The target was a bacterial dephospho-CoA kinase: MITIGITGIIGSGKTTACAALKARGIPVIDLDALAKETLTLAEVHEEIQREFGSGLVADGMIVVEKLKDIVFTDREKLRRLESITHPRVRDELWRQVDEFARAGERAVIIDGPLLFETGLYAKLDRTVVVTADMDMVRERLKARGMDPDDIEKRISNQIPLKEKEEAADYVLFNNGTREDLDRNIEALLERINEWEVRTRCTSTT

The starting nanobody, numbered sequentially along the chain: QVQLQESGGGLVQAGGSLRLSCAASGSNIKNGAVTWYRQAPGKQREWVATMFGARITRYASSVEGRFTLSRDNAKNTVYLQMNSLKPEDTAVYYCNLGDFFDDYWGQGTQVTVSS

Predicted starting complex, target first:
Amino acid sequence: MITIGITGIIGSGKTTACAALKARGIPVIDLDALAKETLTLAEVHEEIQREFGSGLVADGMIVVEKLKDIVFTDREKLRRLESITHPRVRDELWRQVDEFARAGERAVIIDGPLLFETGLYAKLDRTVVVTADMDMVRERLKARGMDPDDIEKRISNQIPLKEKEEAADYVLFNNGTREDLDRNIEALLERINEWEVRTRCTSTT
Amino acid sequence: QVQLQESGGGLVQAGGSLRLSCAASGSNIKNGAVTWYRQAPGKQREWVATMFGARITRYASSVEGRFTLSRDNAKNTVYLQMNSLKPEDTAVYYCNLGDFFDDYWGQGTQVTVSS
């Protein structure tokens, strides 16, 4: 089984692309969903309260606004929070990858917004960047009600999309109609099959 | 515990050179992405350069040809060689390490280029 990371900036159409791949039978692991699930664990609640104080859990749930206030102004406290959550997200990611491999899946998609910035790309067999023209990305984000200054700030705090495209194994363009995207998804599926066949033929196990 | 320590900043005249270092402990730099950012007062943080694993290095157009990334895996350190420095290069320079699901930031090192 091969592992394929899919990434792209907000407004590139990554979510639509992942949904299309899932509809064609490729399992998708959503890293943002795993992170949210980690915050529901009782042992995580206990560790967070031990680290940051009582009153951060109410009715069996994290009081998100209080936790955000604590870590927003203190990079060291944010790091301590991440030291609680990230190992569990990582362990759950690899547990799910292993489950799909045992189930006989030929490929799995790992959907993450910061695939390159976090270095996760280096642990995966292949990387795909979902891209669109930056003018189109900006128009899509404006249409969603995002402030132009917030859009530019998000872009400035990440590795530029163009540079991720140069580093990726495949670039999935999302500049056209839904029909154009469907054709590009079919081309990507053919490439995924080629990658899987090559990995299976070179595997010693 | 992963820690990043930037060093090598300082005051230099325009046209001069500096070499920044980013030393990592608790993680191995060869397995991830190493990125330099910079931030001038009152400006947004700006991407400068990224080393993607061992082979691919990318640079911002404003620094291409003047700045060079390198690494020493034995010292677990990344270097940013900055040549032909301009007053516009004045900023706090931050090292960022992506390592196996996490990213880490250094505290930054000040670079000041006088005219």

Every structure and outcome described here was computed, and none comes from a binding measurement.

## Variant 1: positions 28 and 32

The CDR1 pair p.Asn28Thr and p.Gly32Phe ranked worse than the starting design, which remained the reference. Binder Asn28 had made no consistent contact, and Gly32 only grazed target Tyr121. The variant could not be placed confidently on the target, and neither mutation could be blamed alone.

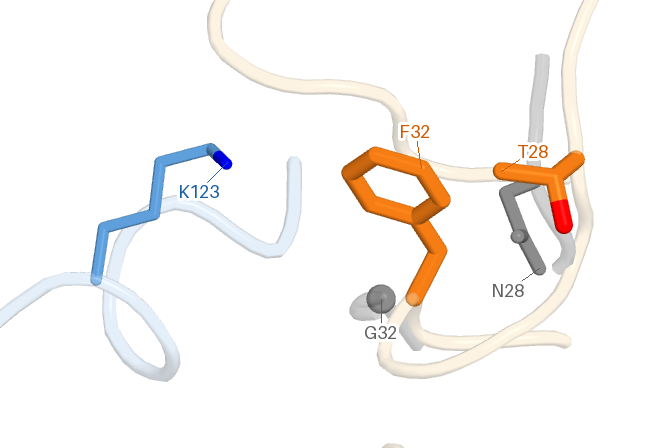
The p.Asn28Thr and p.Gly32Phe mutations with target Lys123, showing old side chains in gray, new ones in orange and target residues in blue. Throughout, dashed lines are the polar contacts of just the one model drawn; the discussion ignores those that don't recur across predictions.

## Variant 2: position 35

Also in CDR1, p.Thr35Val was predicted to be deleterious. Threonine had lightly touched target Ile159, whereas valine gave no reliable binding mode. The two are similar in shape, so the hydroxyl may have mattered, though the contacts did not show how.

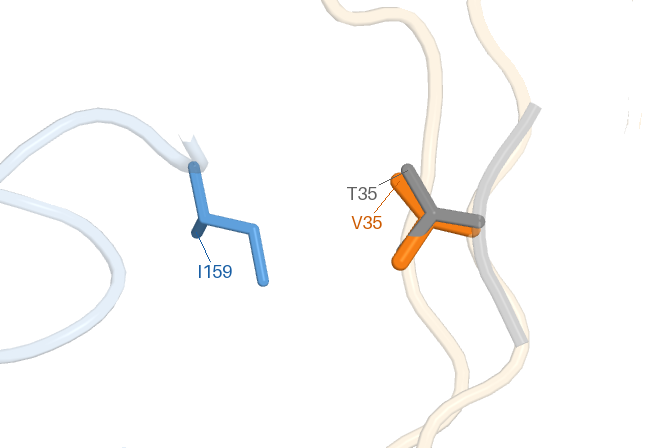
The p.Thr35Val mutation with target Ile159.

## Variant 3: position 58

With p.Arg58Met in CDR2, the nanobody was expected to be a weaker binder. Arginine had rested against target Glu163 and Glu166, forming a salt bridge with Glu163. Methionine left the complex uncertain, probably because it offers length but no positive charge to this acidic patch.

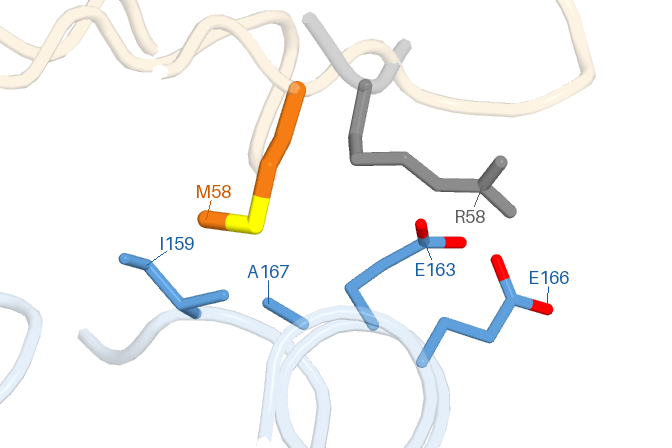
The p.Arg58Met mutation with target Ile159, Glu163, Glu166 and Ala167.

## Variant 4: positions 50 and 99

Combining p.Thr50Ile in CDR2 with p.Asp99Tyr in CDR3 ranked far worse. Binder Thr50 had brushed target Ile159, and Asp99 had shared a backbone hydrogen bond with target Thr118. No convincing complex emerged, and the added bulk at either position could have been responsible.

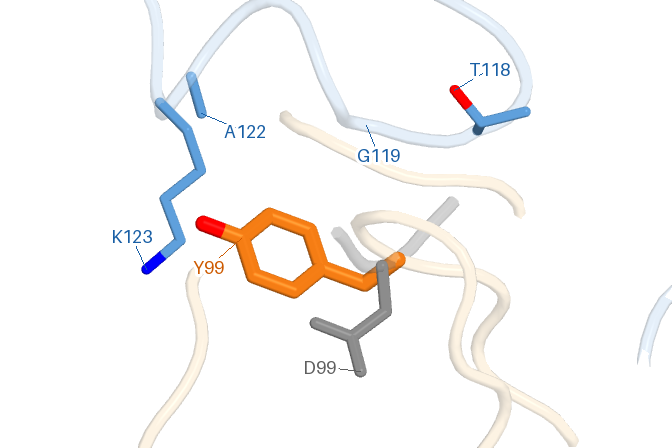
The p.Asp99Tyr mutation with target Thr118, Gly119, Ala122 and Lys123.

## Variant 5: position 33

The CDR1 mutation p.Ala33Val was predicted to be deleterious. Alanine had just reached target Phe116, Gly119 and Tyr121. With valine the nanobody's placement became uncertain, suggesting that extra, purely hydrophobic bulk suited this spot poorly.

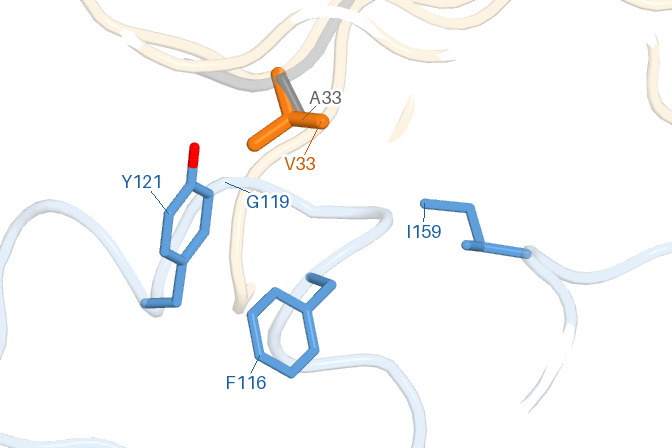
The p.Ala33Val variant laid onto the reference pose, with target Phe116, Gly119, Tyr121 and Ile159.

## Variant 6: position 100

In CDR3, p.Phe100Gly ranked far better and became the new reference. Phenylalanine had lain against target Arg90, Trp94 and Lys123, and glycine traded those contacts for a backbone-to-backbone hydrogen bond with target Thr118. Having no side chain may have let the loop settle closer.

The interface shifted elsewhere too. Binder framework residue Tyr37 gained contacts with target Asn157 and Gln158 and a hydrogen bond to the Ile159 backbone. Binder Gln44, Trp47 and Phe101 lost their respective contacts with target Lys153, Ile159 and Leu31.

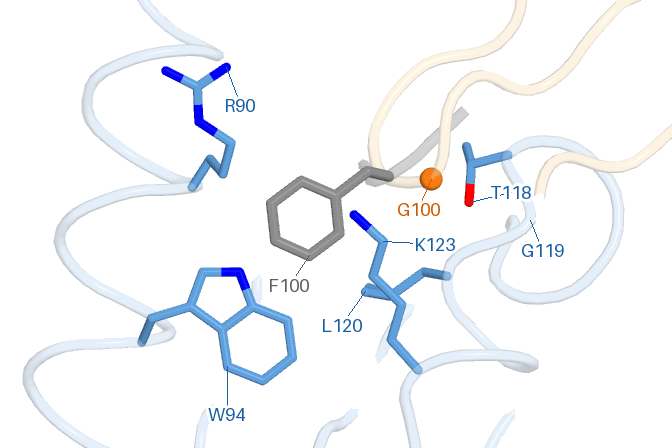
The p.Phe100Gly mutation with target Arg90, Trp94, Thr118 and Lys123.

## Variant 7: position 102

Further along CDR3, p.Asp102Thr was predicted to be beneficial and joined Gly100 in the reference. Both aspartate and threonine touched and hydrogen-bonded to target His86, so that contact did not need a negative charge. Binder Gly100 gained a backbone hydrogen bond with target Leu120, hinting at a better-seated loop.

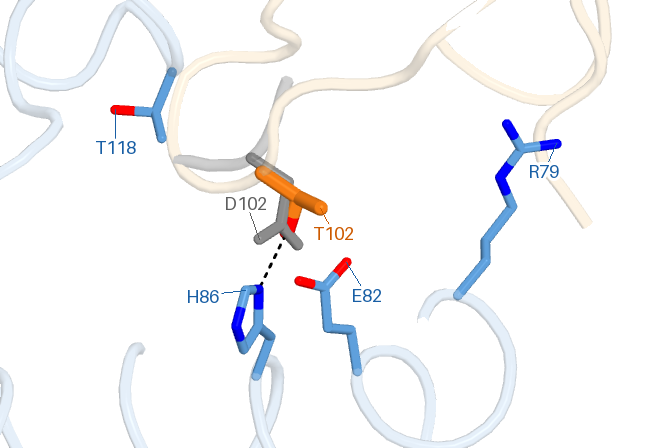
The p.Asp102Thr mutation with target Arg79, Glu82, His86 and Thr118.

## Variant 8: positions 101 and 104

A nanobody carrying p.Phe101His and p.Tyr104Glu in CDR3 was expected to be a much weaker binder. Its Phe101 had nestled among target His86, Val89, Arg90 and Leu120, while its Tyr104 had leaned on target Arg79. The variant found no dependable orientation. A more polar ring at 101 or the missing ring at 104 could explain this.

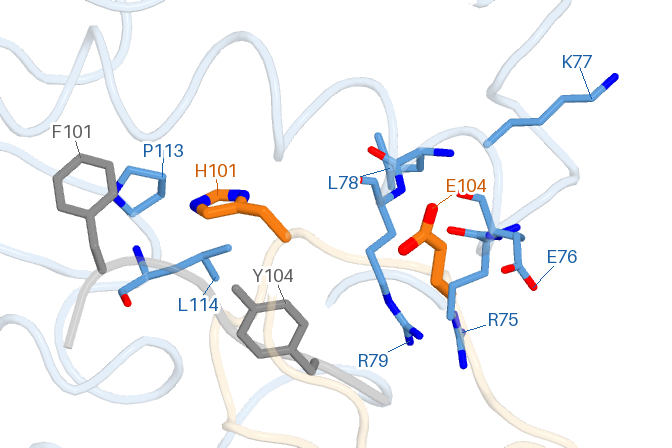
The p.Phe101His and p.Tyr104Glu variant laid onto the reference pose, with target Arg75 through Arg79, Pro113 and Leu114.

## Variant 9: position 101

The single mutation p.Phe101Trp ranked worse. Tryptophan preserved phenylalanine's contacts, including a backbone hydrogen bond with target Thr118. It also reached target Leu93 and hydrogen-bonded to the His86 backbone. These gains did not explain the result, although the larger ring may have fitted with some strain.

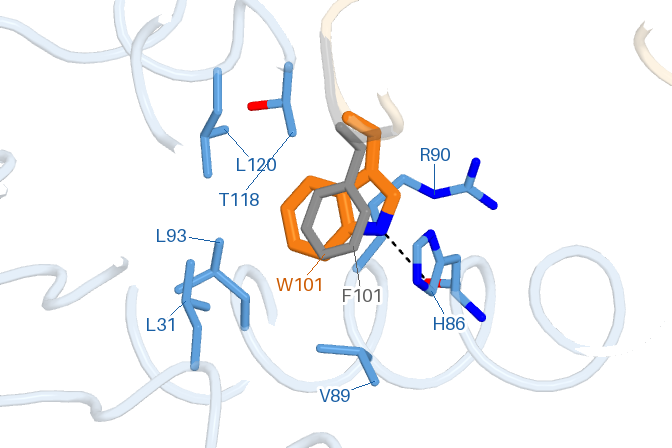
The p.Phe101Trp mutation with target His86, Val89, Arg90, Leu93 and Leu120.

## Variant 10: position 52

In CDR2, p.Phe52Tyr was predicted to be strongly deleterious. Phenylalanine had sat against target Phe116, Ile159, Glu163 and Ala167, but tyrosine yielded no trustworthy complex. Burying a hydroxyl is costly without a well-placed partner, which this largely hydrophobic patch may have lacked.

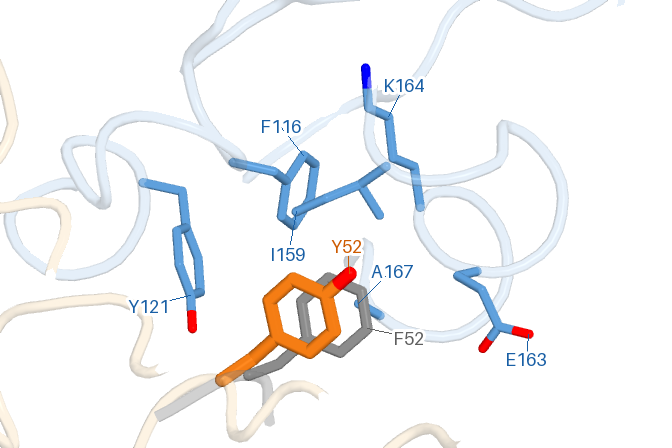
The p.Phe52Tyr mutation with target Phe116, Tyr121, Ile159, Glu163 and Ala167.

## Variant 11: position 50

Nearby, p.Thr50Met ranked far worse. Threonine had packed against target Ile159 in the reference, and methionine reached both Ile159 and Glu163. However, binder Phe52 lost its contact with that glutamate, and Gly53 and Gly100 lost their hydrogen bonds to target Tyr121 and Leu120, respectively. The longer side chain seemed to fit at its neighbors' expense.

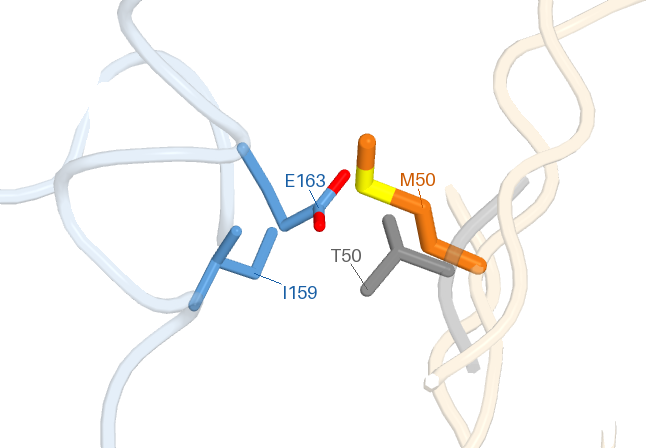
The p.Thr50Met mutation with target Ile159 and Glu163.

## Variant 12: positions 101 and 102

Together, p.Phe101Tyr and p.Thr102Gly in CDR3 were expected to give a weaker binder. Tyrosine touched target Arg90 and Lys123, giving up His86, Val89, Leu120 and the Thr118 backbone bond. Glycine only skimmed target His86 and Thr118, without threonine's hydrogen bond. New bonds from binder Gln1 and Gly106 to target Glu76 and Arg75 apparently did not compensate. The two mutations' effects could not be separated.

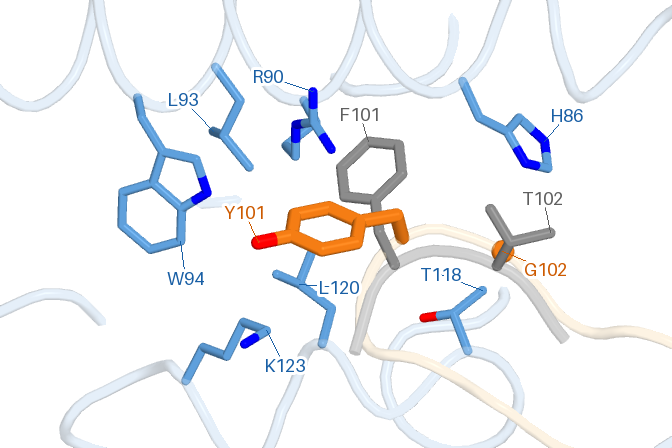
The p.Phe101Tyr and p.Thr102Gly mutations with target His86, Arg90, Thr118, Leu120 and Lys123.

## Variant 13: position 100

The CDR3 mutation p.Gly100Lys was predicted to be highly deleterious. Glycine had formed backbone hydrogen bonds with target Thr118 and Leu120, whereas lysine left the binding mode unresolved. Restoring a long side chain may have hindered the loop's approach, perhaps with added repulsion from target Lys123.

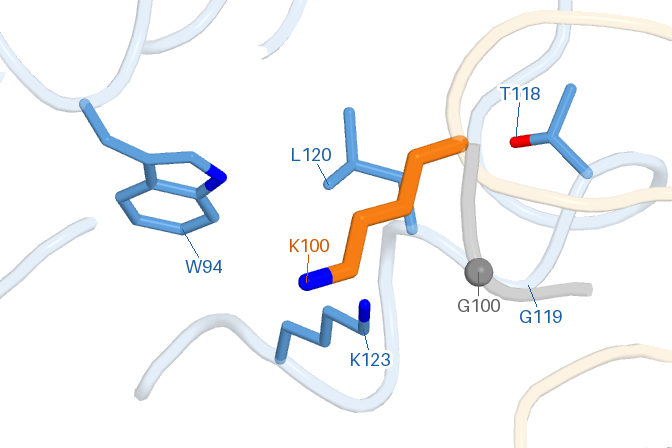
The p.Gly100Lys variant laid onto the reference pose, with target Trp94, Thr118, Leu120 and Lys123.

## Variant 14: positions 56 and 103

Pairing p.Ile56Pro in CDR2 with p.Asp103Asn in CDR3 ranked far worse. Proline lost isoleucine's faint contact with target Ala167. Asparagine stayed against target Glu117 and Thr118 and added a hydrogen bond to the Glu117 backbone.

Binder Trp47 and Arg55 gained contacts, but Tyr37, Phe52 and Gly53 lost their respective interactions with target Ile159, Glu163 and Tyr121. Proline's rigid backbone may have reshaped CDR2, though neither mutation was tested alone.

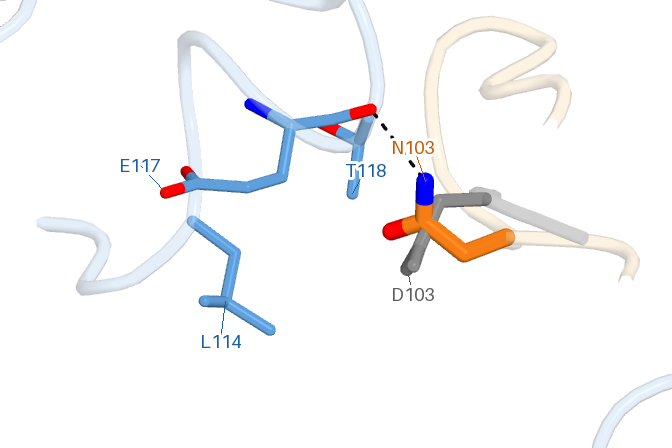
The p.Asp103Asn mutation with target Leu114, Glu117 and Thr118.

## Variant 15: position 53

With p.Gly53Phe in CDR2, the design was expected to be a much weaker binder. The backbone hydrogen bond to target Tyr121 survived, and the new ring met Tyr121 and Ala122. Yet binder Gly100 lost its bond with target Leu120, so accommodating the ring may have disturbed CDR3.

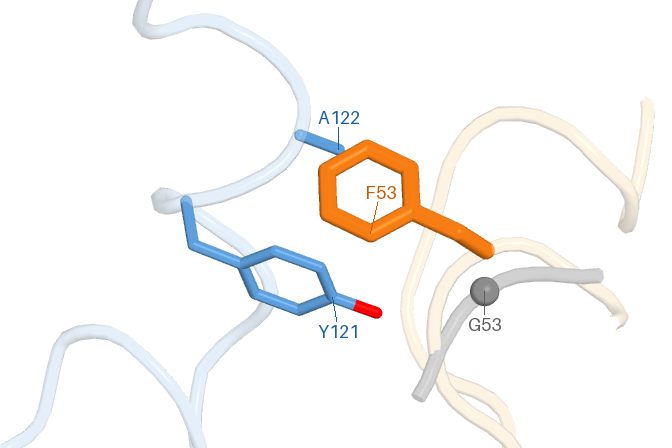
The p.Gly53Phe mutation with target Tyr121 and Ala122.

## Variant 16: position 100

Back in CDR3, p.Gly100Leu ranked far worse. Leucine kept the backbone bond with target Thr118 but lost the one with Leu120. Binder Asp103 also slipped off target Thr118, although Gln1 and Gly98 gained bonds to target Glu76 and Glu117. Phenylalanine, lysine and leucine all trailed glycine, pointing to a need for small size or backbone flexibility.

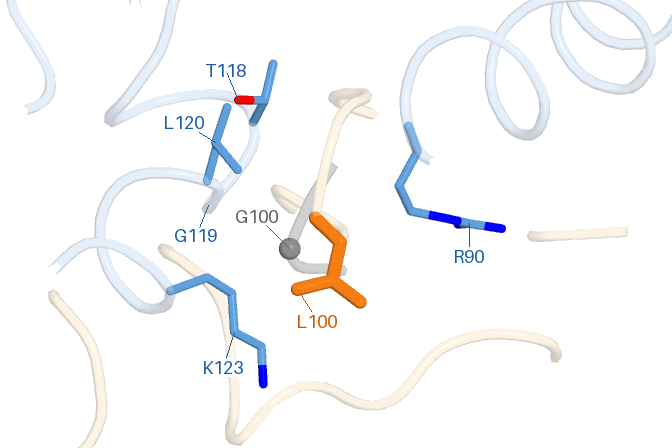
The p.Gly100Leu mutation with target Arg90, Thr118, Gly119, Leu120 and Lys123.

## Variant 17: positions 33 and 103

The combination of p.Ala33Thr in CDR1 and p.Asp103Glu in CDR3 was predicted to be beneficial and was kept. In the reference, alanine had touched target Glu117. Threonine retained that contact, reached target Phe116 and hydrogen-bonded to its backbone. Glutamate preserved aspartate's contacts with target Glu117 and Thr118, while binder Tyr37 lost its bond to target Ile159.

Threonine's hydroxyl offers a bond that valine could not make in variant 5. That is a plausible explanation, but the reference had changed since then, and Glu103 may also have contributed.

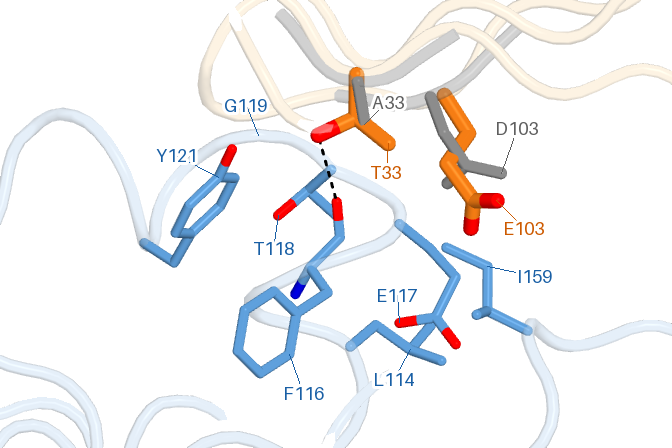
The p.Ala33Thr and p.Asp103Glu mutations with target Phe116, Glu117, Thr118 and Tyr121.

## What the predictions favored

The best design carried p.Ala33Thr, p.Phe100Gly, p.Asp102Thr and p.Asp103Glu. It ranked far better than the start and had a confidently predicted interface.

Its sequence was: QVQLQESGGGLVQAGGSLRLSCAASGSNIKNGTVTWYRQAPGKQREWVATMFGARITRYASSVEGRFTLSRDNAKNTVYLQMNSLKPEDTAVYYCNLGDGFTEYWGQGTQVTVSS

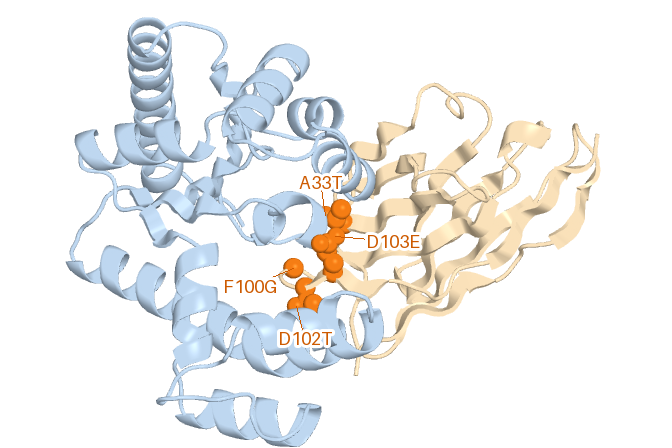
The whole final complex, with the target in pale blue, the binder in pale orange and side chains that differ from the start as orange spheres.

The predictions favored a CDR3 whose backbone at positions 99 to 101 hydrogen-bonded to target Thr118. That loop did best with glycine at 100, phenylalanine at 101 against target His86, Val89, Arg90 and Leu120, and small, polar threonine at 102 bonding to His86. Threonine at 33 and glutamate at 103 were favored as a pair along target Phe116 to Thr118.

In CDR2, the preferred residues were compact Thr50 beside target Ile159, nonpolar Phe52 on the patch around target Phe116, Gly53 at target Tyr121, and positively charged Arg58 facing target Glu163 and Glu166.

The predictions argued against extra bulk at binder positions 50, 53 and 100, larger or more polar rings at 52 and 101, and loss of the charge at 58. Several larger side chains touched more of the target and still ranked worse, while the one large gain came from removing a side chain.